# Side-chain replacements in a nanobody against a Thermomonosporaceae peptidase A2 domain-containing protein

Target, a peptidase A2 domain-containing protein from Thermomonosporaceae: MSWNRIARVLAPAAVAAALAGSACVDNAEIVPAARSTHASVVTPAHRAAAADAVTVPLRIINRDGATIVLVPVSVNGYGPYEFILDTGASSSSVDRRLADRLGLPETGQSANVRGVGGTTVAPMVRLREWRVGGRPLRSRTLVVTDVGDDRVSGLLGSDELRRFGKVTVDYSRQRLVLHGA

Starting nanobody, numbered sequentially along the chain: QVQLQESGGGLVQAGGSLRLSCAASGHTSIVKGMGWFRQAPGKEREFVGAITIVFGKTSYADSVKDRFTISRDNAKNTVYLEMNNLKPEDTAVYYCAARRSFSGFGIGPEDYAYWGQGTQVTVSS

Backbone model:
Amino acid sequence: MSWNRIARVLAPAAVAAALAGSACVDNAEIVPAARSTHASVVTPAHRAAAADAVTVPLRIINRDGATIVLVPVSVNGYGPYEFILDTGASSSSVDRRLADRLGLPETGQSANVRGVGGTTVAPMVRLREWRVGGRPLRSRTLVVTDVGDDRVSGLLGSDELRRFGKVTVDYSRQRLVLHGA
Amino acid sequence: QVQLQESGGGLVQAGGSLRLSCAASGHTSIVKGMGWFRQAPGKEREFVGAITIVFGKTSYADSVKDRFTISRDNAKNTVYLEMNNLKPEDTAVYYCAARRSFSGFGIGPEDYAYWGQGTQVTVSS
Repeated sequence: MSWNRIARVLAPAAVAAALAGSACVDNAEIVPAARSTHASVVTPAHRAAAADAVTVPLRIINRDGATIVLVPVSVNGYGPYEFILDTGASSSSVDRRLADRLGLPETGQSANVRGVGGTTVAPMVRLREWRVGGRPLRSRTLVVTDVGDDRVSGLLGSDELRRFGKVTVDYSRQRLVLHGA
Repeated sequence: QVQLQESGGGLVQAGGSLRLSCAASGHTSIVKGMGWFRQAPGKEREFVGAITIVFGKTSYADSVKDRFTISRDNAKNTVYLEMNNLKPEDTAVYYCAARRSFSGFGIGPEDYAYWGQGTQVTVSS
């Protein structure tokens, strides 16, 4: 087999790698409120964007040259639980231990994982609601995964994050700002 | 961008041992996990094993489980594959790969964004 064939097999998908560059500016940004009609009849130009924006504390782990960003997420009113903010993940997921602890029902649907000897399936579970910073997330089913640490409850991926329009990660202040939705 | 360089390949007798190294350089802070794959002549590339960075969870293909061990040097950006009780069917080019996301299960090549050039392992009978 030539290396060109290896390269073609390896070159999928370029990657939603743009997400490495999604290391946002270091500072949280609050969008100013829209202004009203009269300067002298003061309805103060409001913090409409501030009313829409939510700031969420993060926990950031730097170890051995790698960075993991953890966000607090509630599931079915319980929590918060720490999820990895994984902008390189196109789909969000929940760790098996949290799914078991909360008794999340399996949907009967599965995600297929292709491998060399065939296809492996991962179960999907249903949840009634989940939130970050008080803002509802939209998915009602999540793939069950194994993140490899007891303290981590799942992945919050780009499928949910893109719904906020603009998302800012401030590494220096350890804050996540969700601007829209 | 991340560069990966494998080393430690060579010729070894059946039943022997070999340790491969994979050194990562460049923008390594985006690397969430490292994997080993292999490809024998006339066969498709297959998953050998993987390790997550930070958390250190390892996983292995059934064909190498209990014979191969993946470890990481905490002070270096280097991952090792210790191969024990080698068999002629372990003969292959071994590739190191790096992923930047926890998405997927880490057993498919599509989960990995960066690849080394490979190192040959030959196990004689």

All structures and effects on binding described here were computed, and none was measured.

## Phe102 to Val

The first candidate, with Val in place of Phe102 in the binder's CDR3, ranked worse than the starting design, which remained the parent. Neither could be placed reliably on the target, so contacts could not explain the difference.

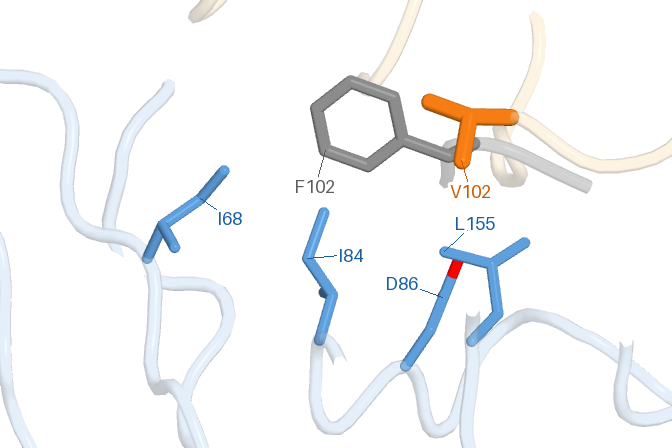
Phe102 to Val is shown with target Ile68, Ile84, Asp86 and Leu155, with the old side chain in gray, the new one in orange and target residues in blue. Throughout, dashed lines are the polar contacts of just the one model drawn; the text follows the consensus of the predictions, so the two can differ.

## Gly104 to Leu

Replacing Gly104 in CDR3 with Leu gave a large predicted gain, and this candidate became the parent. The complex could now be modelled with confidence, yet Leu104 only grazed target Thr120, too little to account for the change. Leu allows fewer backbone conformations than Gly and may have steadied the loop.

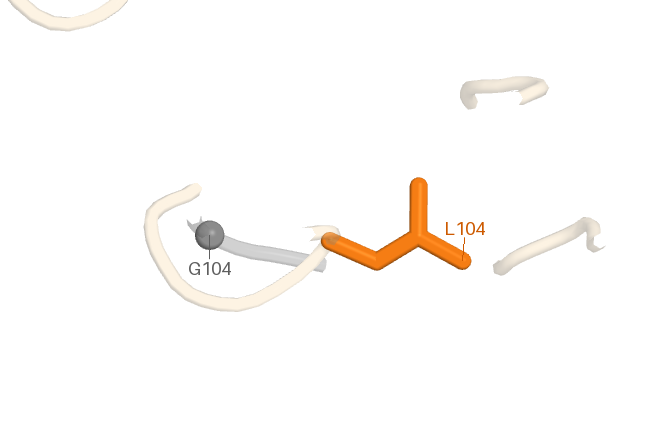
Gly104 to Leu is shown with no target residue near enough to be drawn.

## Phe105 to Asn

Asn in place of Phe105 in CDR3 ranked worse than the parent. The ring had rested against target Ala111, Asn112, Val113, Thr120 and Ala122, whereas Asn only brushed Val113 and Val143. The binder moved, and its Ile107 left target Gly118. A small polar amide was probably a poor cover for this largely nonpolar patch.

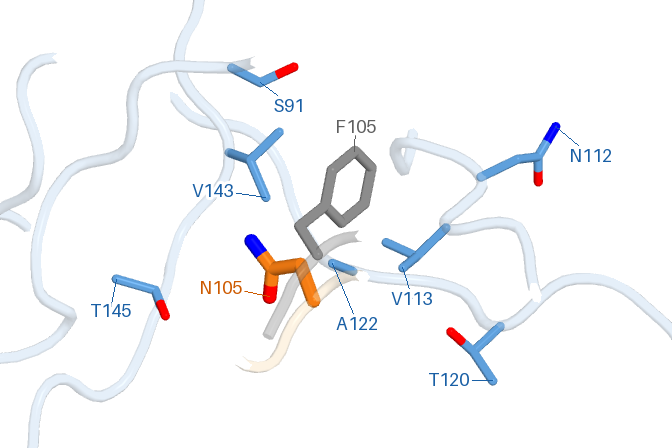
Phe105 to Asn is shown with target residues including Asn112, Val113, Thr120, Ala122 and Val143.

## Lys32 to Gly

Changing Lys32 in CDR1 to Gly produced a large predicted loss. Lys32 had donated a hydrogen bond to the backbone of target Thr67, while Gly made no lasting contact. The binder settled differently: its Arg72 gained a salt bridge to target Asp64, its Ile107 moved from Gly118 to Arg114, and its Glu44 left Val116. The Lys side chain may have helped fix the binder's orientation.

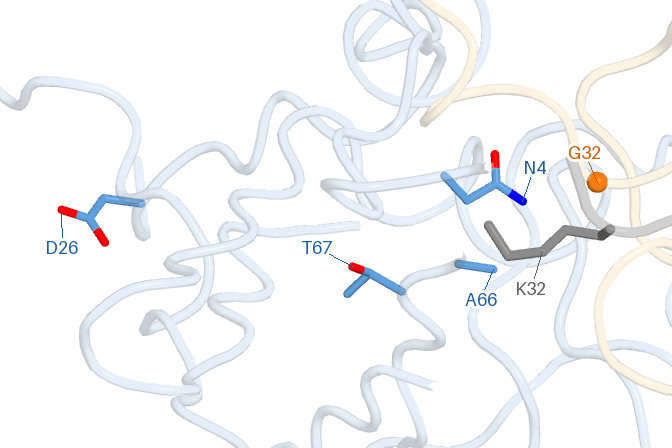
Lys32 to Gly is shown with target Asn4, Asp26, Ala66 and Thr67.

## Phe102 to Tyr and Phe105 to Pro

A candidate with Tyr102 and Pro105, both in CDR3, came out far behind in the prediction and had no dependable placement. In the parent, the Phe102 ring lay against target Ile68 and Ile84, and its backbone hydrogen-bonded to Asp86. Tyr would bring a hydroxyl into that nonpolar site, while Pro would remove the ring at 105 and constrain the loop. Either could have been responsible.

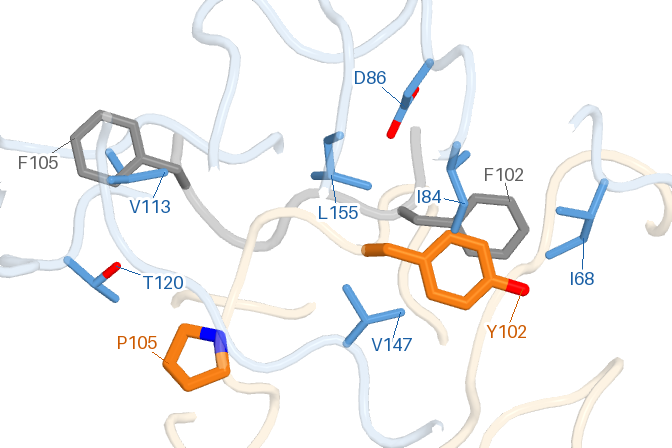
Phe102 to Tyr and Phe105 to Pro are shown with target residues including Ile68, Ile84, Asp86, Val113 and Thr120.

## Val54 to Arg and Lys57 to Tyr

Together, the CDR2 replacements Val54 to Arg and Lys57 to Tyr ranked far worse, leaving the binder's position uncertain. Val54 had contacted target Arg63 and Ile68. Lys57 had run along target Asp146, Val147 and Gly148, forming a salt bridge with Asp146. The pair put a positive charge near Arg63 and removed one that suited Asp146, both plausible costs that were not tested separately.

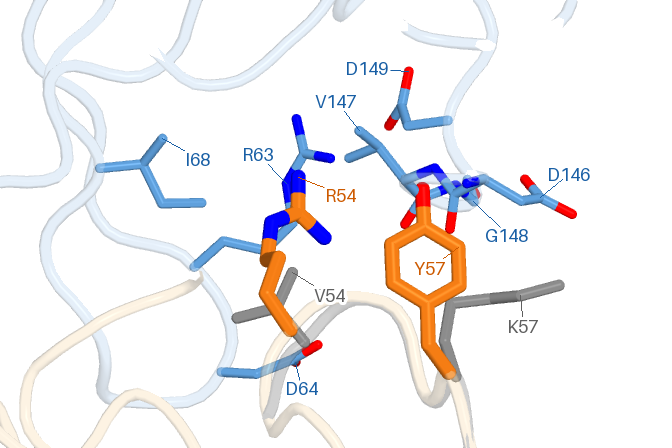
Val54 to Arg and Lys57 to Tyr are overlaid on the parent's pose, with target residues including Arg63, Ile68, Asp146, Val147 and Gly148.

## Val54 to Phe and Arg100 to Tyr

A large predicted loss followed when Val54 in CDR2 became Phe and Arg100 in CDR3 became Tyr. Phe54 kept target Arg63 and Ile68 and also reached Ala66 and Thr67, while Tyr100, like Arg, only skimmed Asp86 and Gly88. The binder shifted, bringing its Phe102 against Asp86, but its Lys32 lost the bond to Thr67 and its Lys57 left Val147 and Gly148. The larger ring at 54 may have displaced these neighbors, although Tyr100 could also have contributed.

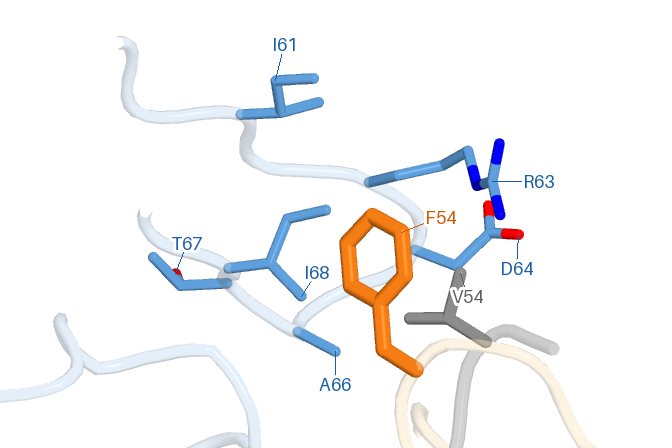
Val54 to Phe is shown with target residues including Arg63, Ala66, Thr67 and Ile68.

## Phe105 to Ser and Tyr114 to Arg

With Phe105 changed to Ser and Tyr114 to Arg, both in CDR3, the candidate ranked far worse. Ser105 retained only a faint contact with target Val113, and binder position 114 had no persistent contact before or after. In the altered pose, binder Ile107 moved from Gly118 to Val113, and Lys32 lost its bond to Thr67. The result echoed Asn105, though an indirect effect of the new Arg could not be excluded.

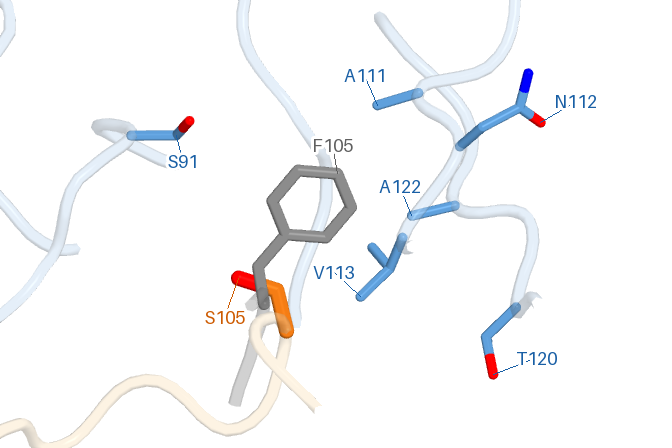
Phe105 to Ser is shown with target residues including Ala111, Asn112, Val113, Thr120 and Ala122.

## Ser101 to Leu and Ser103 to Ala

Replacing Ser101 with Leu and Ser103 with Ala in CDR3 put the candidate far behind in the prediction, with no reliable model of the complex. Ser101 had hydrogen-bonded to target Asp86 and sat against Gly88 and Ala89, while Ser103 had lightly touched Asp86, Ala89 and Leu155. Losing hydroxyls beside a carboxylate, or crowding it with Leu, could explain the result.

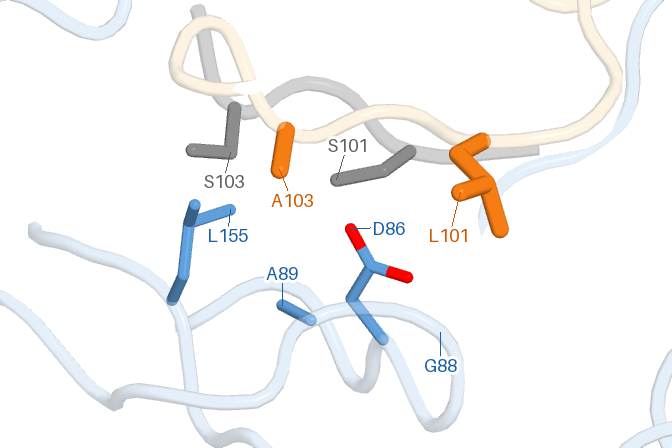
Ser101 to Leu and Ser103 to Ala are shown with target Asp86, Gly88, Ala89 and Leu155.

## Ile107 to Leu

Leu in place of Ile107 in CDR3 ranked about level with the parent and was not retained. Ile had lain against target Gly115, Gly118 and Thr119, whereas Leu made only glancing contact with Val113 and Arg114. The binder moved and its Glu44 left Val116, so these particular contacts appeared dispensable.

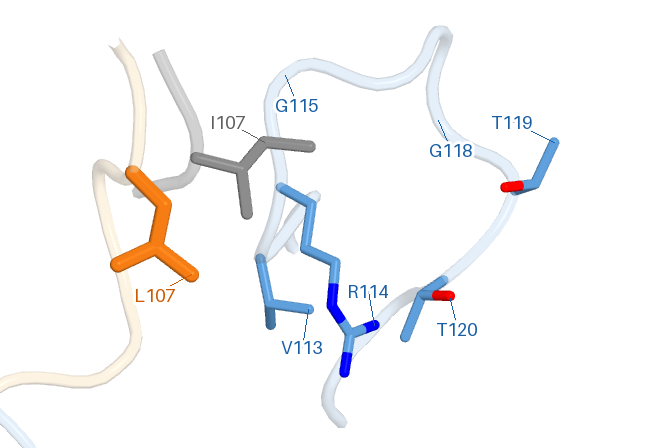
Ile107 to Leu is shown with target residues including Val113, Arg114, Gly115, Gly118 and Thr119.

## Phe55 to Asn

Phe55 to Asn, in CDR2, was expected to hurt binding greatly. The ring had occupied a site formed by target Ile68, Ile84, Val147, Asp149 and Val152, and with Asn the binder could no longer be positioned confidently. Phe55 probably served as a hydrophobic anchor among these mostly aliphatic side chains.

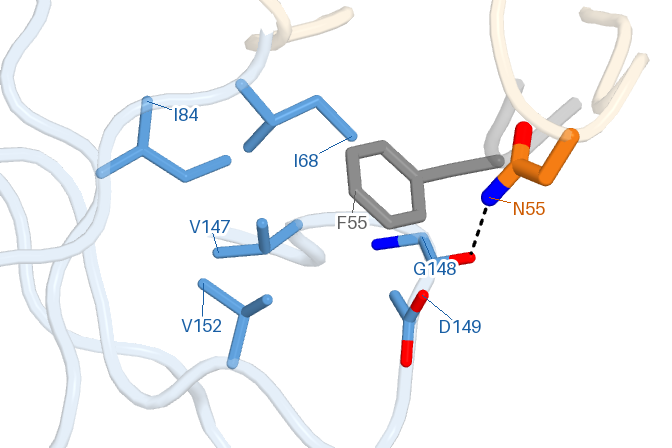
Phe55 to Asn is shown with target residues including Ile68, Ile84, Val147, Asp149 and Val152.

## Gly106 to Glu and Ile107 to Leu

The candidate combining Gly106 to Glu with Ile107 to Leu in CDR3 ranked better and became the parent, keeping Leu104. Gly106 had scarcely reached target Val113. Glu106 hydrogen-bonded to the backbone of Ser90 and Ser91 and lay against Ser90 and Arg114, a fitting site for a carboxylate, with backbone donors and a positive charge nearby. Leu107 nestled against Val113 and Val116 and formed a main-chain hydrogen bond with Arg114.

As the binder repositioned, its framework Phe47 took over from Glu44 at target Val116, its Arg99 bonded to the Gly88 backbone, and its Phe102 reached Leu155, while Phe105 left Val113. Because Leu107 alone had been neutral, the predicted gain appeared to require Glu106, either by itself or in cooperation with Leu107.

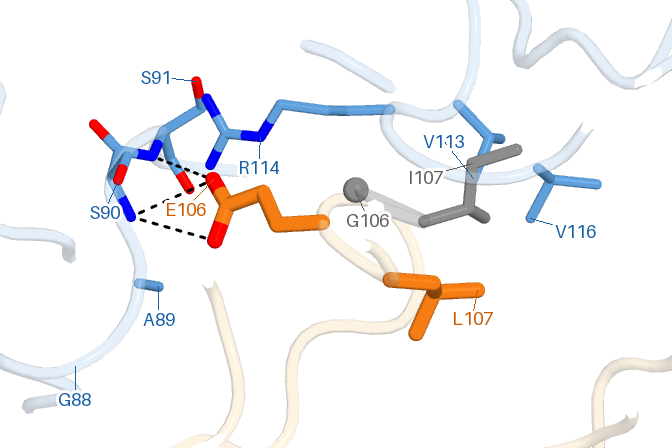
Gly106 to Glu and Ile107 to Leu are shown with target residues including Ser90, Ser91, Val113, Arg114 and Val116.

## Leu107 to Phe

Enlarging Leu107 in CDR3 to Phe brought a predicted loss against the new parent. Phe contacted target Val113 and Thr120 but gave up Val116 and the main-chain bond to Arg114. Binder Glu106 gained a hydrogen bond to Ser90, but Phe47 left Val116, Arg72 lost its bond to the Asp64 backbone, and Phe105 lost its own main-chain bond to Arg114. The ring may have been too bulky for the two backbones to stay paired.

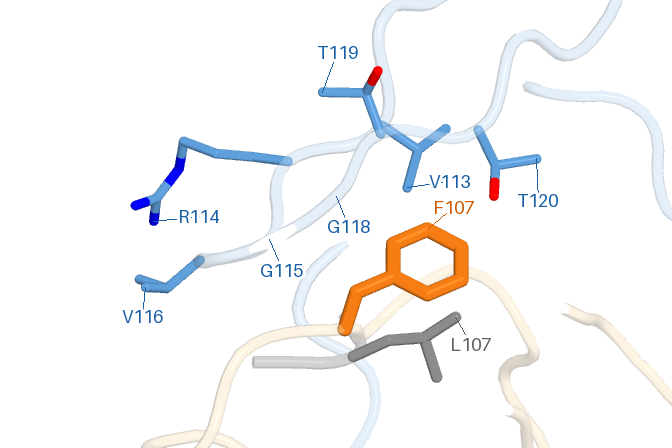
Leu107 to Phe is shown with target residues including Val113, Arg114, Val116 and Thr120.

## Phe55 to His

His in place of Phe55 in CDR2 came out behind in the prediction. It contacted target Gly148 and Asp149 but none of the aliphatic residues that had surrounded Phe. The binder also lost the backbone bond from Ser29 to target Thr67 and the bond from Arg99 to Gly88. Taken with Asn55, this suggested that the site needed nonpolar character, which a polar ring could not supply.

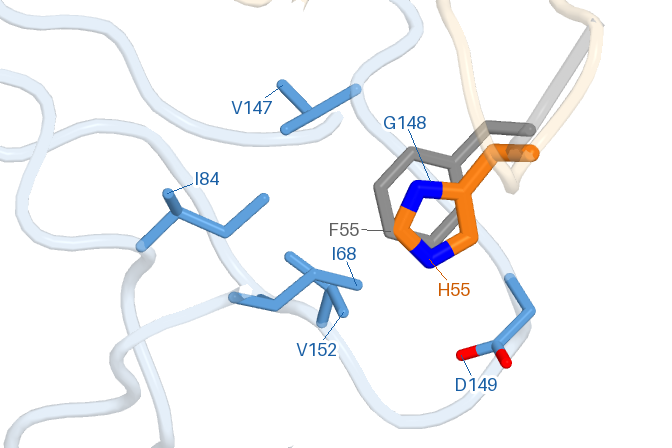
Phe55 to His is shown with target Ile68, Ile84, Val147, Gly148, Asp149 and Val152.

## Phe105 to Ile

Replacing Phe105 in CDR3 with Ile left the ranking essentially unchanged, and the parent was kept. In this parent, Phe105 rested against target Ala122, Val143 and Thr145. Ile retained Val143 and the main-chain bond to Arg114, while binder Glu106 gained a hydrogen bond to Ser91 and Arg99 lost its bond to Gly88. Alongside Asn and Ser on the earlier parent, this suggested that hydrophobic bulk mattered here more than aromaticity.

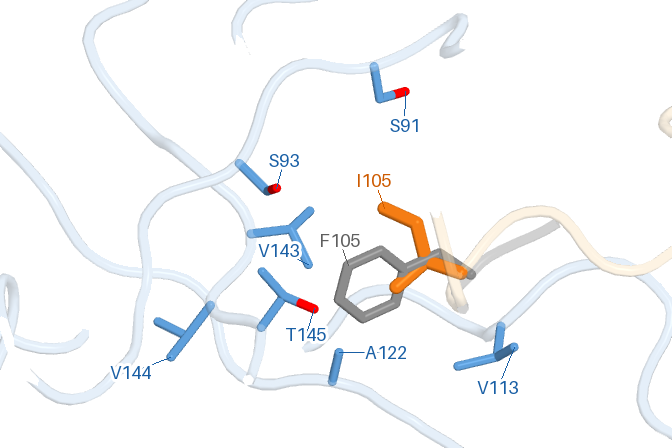
Phe105 to Ile is shown with target residues including Ala122, Val143 and Thr145.

## Arg99 to Thr and Glu106 to Ala

Shortening Arg99 to Thr and Glu106 to Ala, both in CDR3, ranked far worse. Neither new side chain held a contact, so the bonds to the backbone of target Gly88, Ser90 and Ser91 disappeared. The binder moved: its Phe55 traded target Val152 for Gly148, and its Ser29 and Arg72 lost their bonds to Thr67 and Asp64. The Arg99 bond had been lost without penalty in the Ile105 candidate, which pointed toward Glu106 without isolating it.

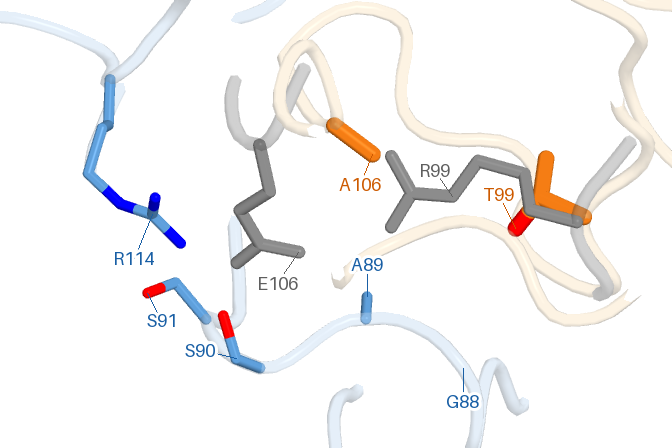
Arg99 to Thr and Glu106 to Ala are shown with target Gly88, Ala89, Ser90, Ser91 and Arg114.

## Ile53 to Tyr and Phe102 to Glu

Changing Ile53 in CDR2 to Tyr and Phe102 in CDR3 to Glu was expected to hurt binding. Tyr53 made fuller contact with target Ala66 than Ile had. Glu102 kept Ile68, Ile84 and the backbone bond to Asp86 but lost Leu155. Nearby, binder Lys32 replaced Phe55 at Ile68, Phe105 traded Thr145 for Ser91, and Arg99 lost Gly88. A carboxylate among nonpolar residues and near Asp86 was a likely cost, although Tyr53 was not tested alone.

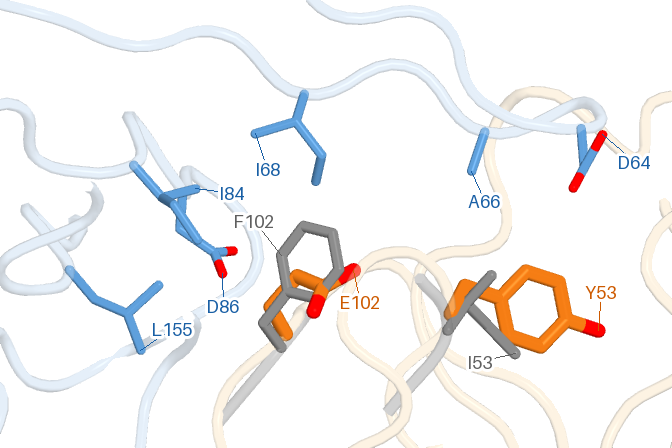
Ile53 to Tyr and Phe102 to Glu are shown with target Asp64, Ala66, Ile68, Ile84, Asp86 and Leu155.

## What the predictions favor against this target

The best design carried Gly104 to Leu, Gly106 to Glu and Ile107 to Leu. It ranked far better than the start and had a confidently modelled interface.

Final sequence: QVQLQESGGGLVQAGGSLRLSCAASGHTSIVKGMGWFRQAPGKEREFVGAITIVFGKTSYADSVKDRFTISRDNAKNTVYLEMNNLKPEDTAVYYCAARRSFSLFELGPEDYAYWGQGTQVTVSS

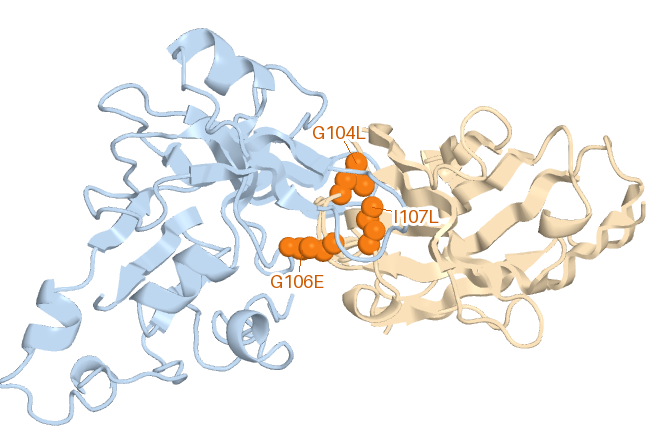
The whole final complex is shown with the target in pale blue, the binder in pale orange and the side chains that differ from the start as orange spheres.

The predictions favored large nonpolar side chains at binder positions 55 and 102, both Phe, against the target surface around Ile68 and Ile84. They also favored Phe or Ile at 105, beside target Val143, and Leu over Phe at 107, where the binder's backbone paired with that of target Arg114. Leu104 gave the largest predicted gain despite minimal contact, possibly by shaping CDR3.

Polar partners surrounded this core in the model. Binder Glu106 engaged the backbone of target Ser90 and Ser91, Ser101 bonded to Asp86, and Lys32 bonded to the Thr67 backbone. Binder Lys57 and Asp111 formed salt bridges with target Asp146 and Arg114, respectively, and framework Arg72 and Asn74 bonded to Asp64.

The predictions disfavored polar residues at binder positions 55 and 105, Val at 102, Gly at 32 and an aromatic ring at 107. Less certainly, since the evidence came from paired replacements, they argued against bulk at 54 or 101, polarity at 102, and removal of Lys57 or Glu106.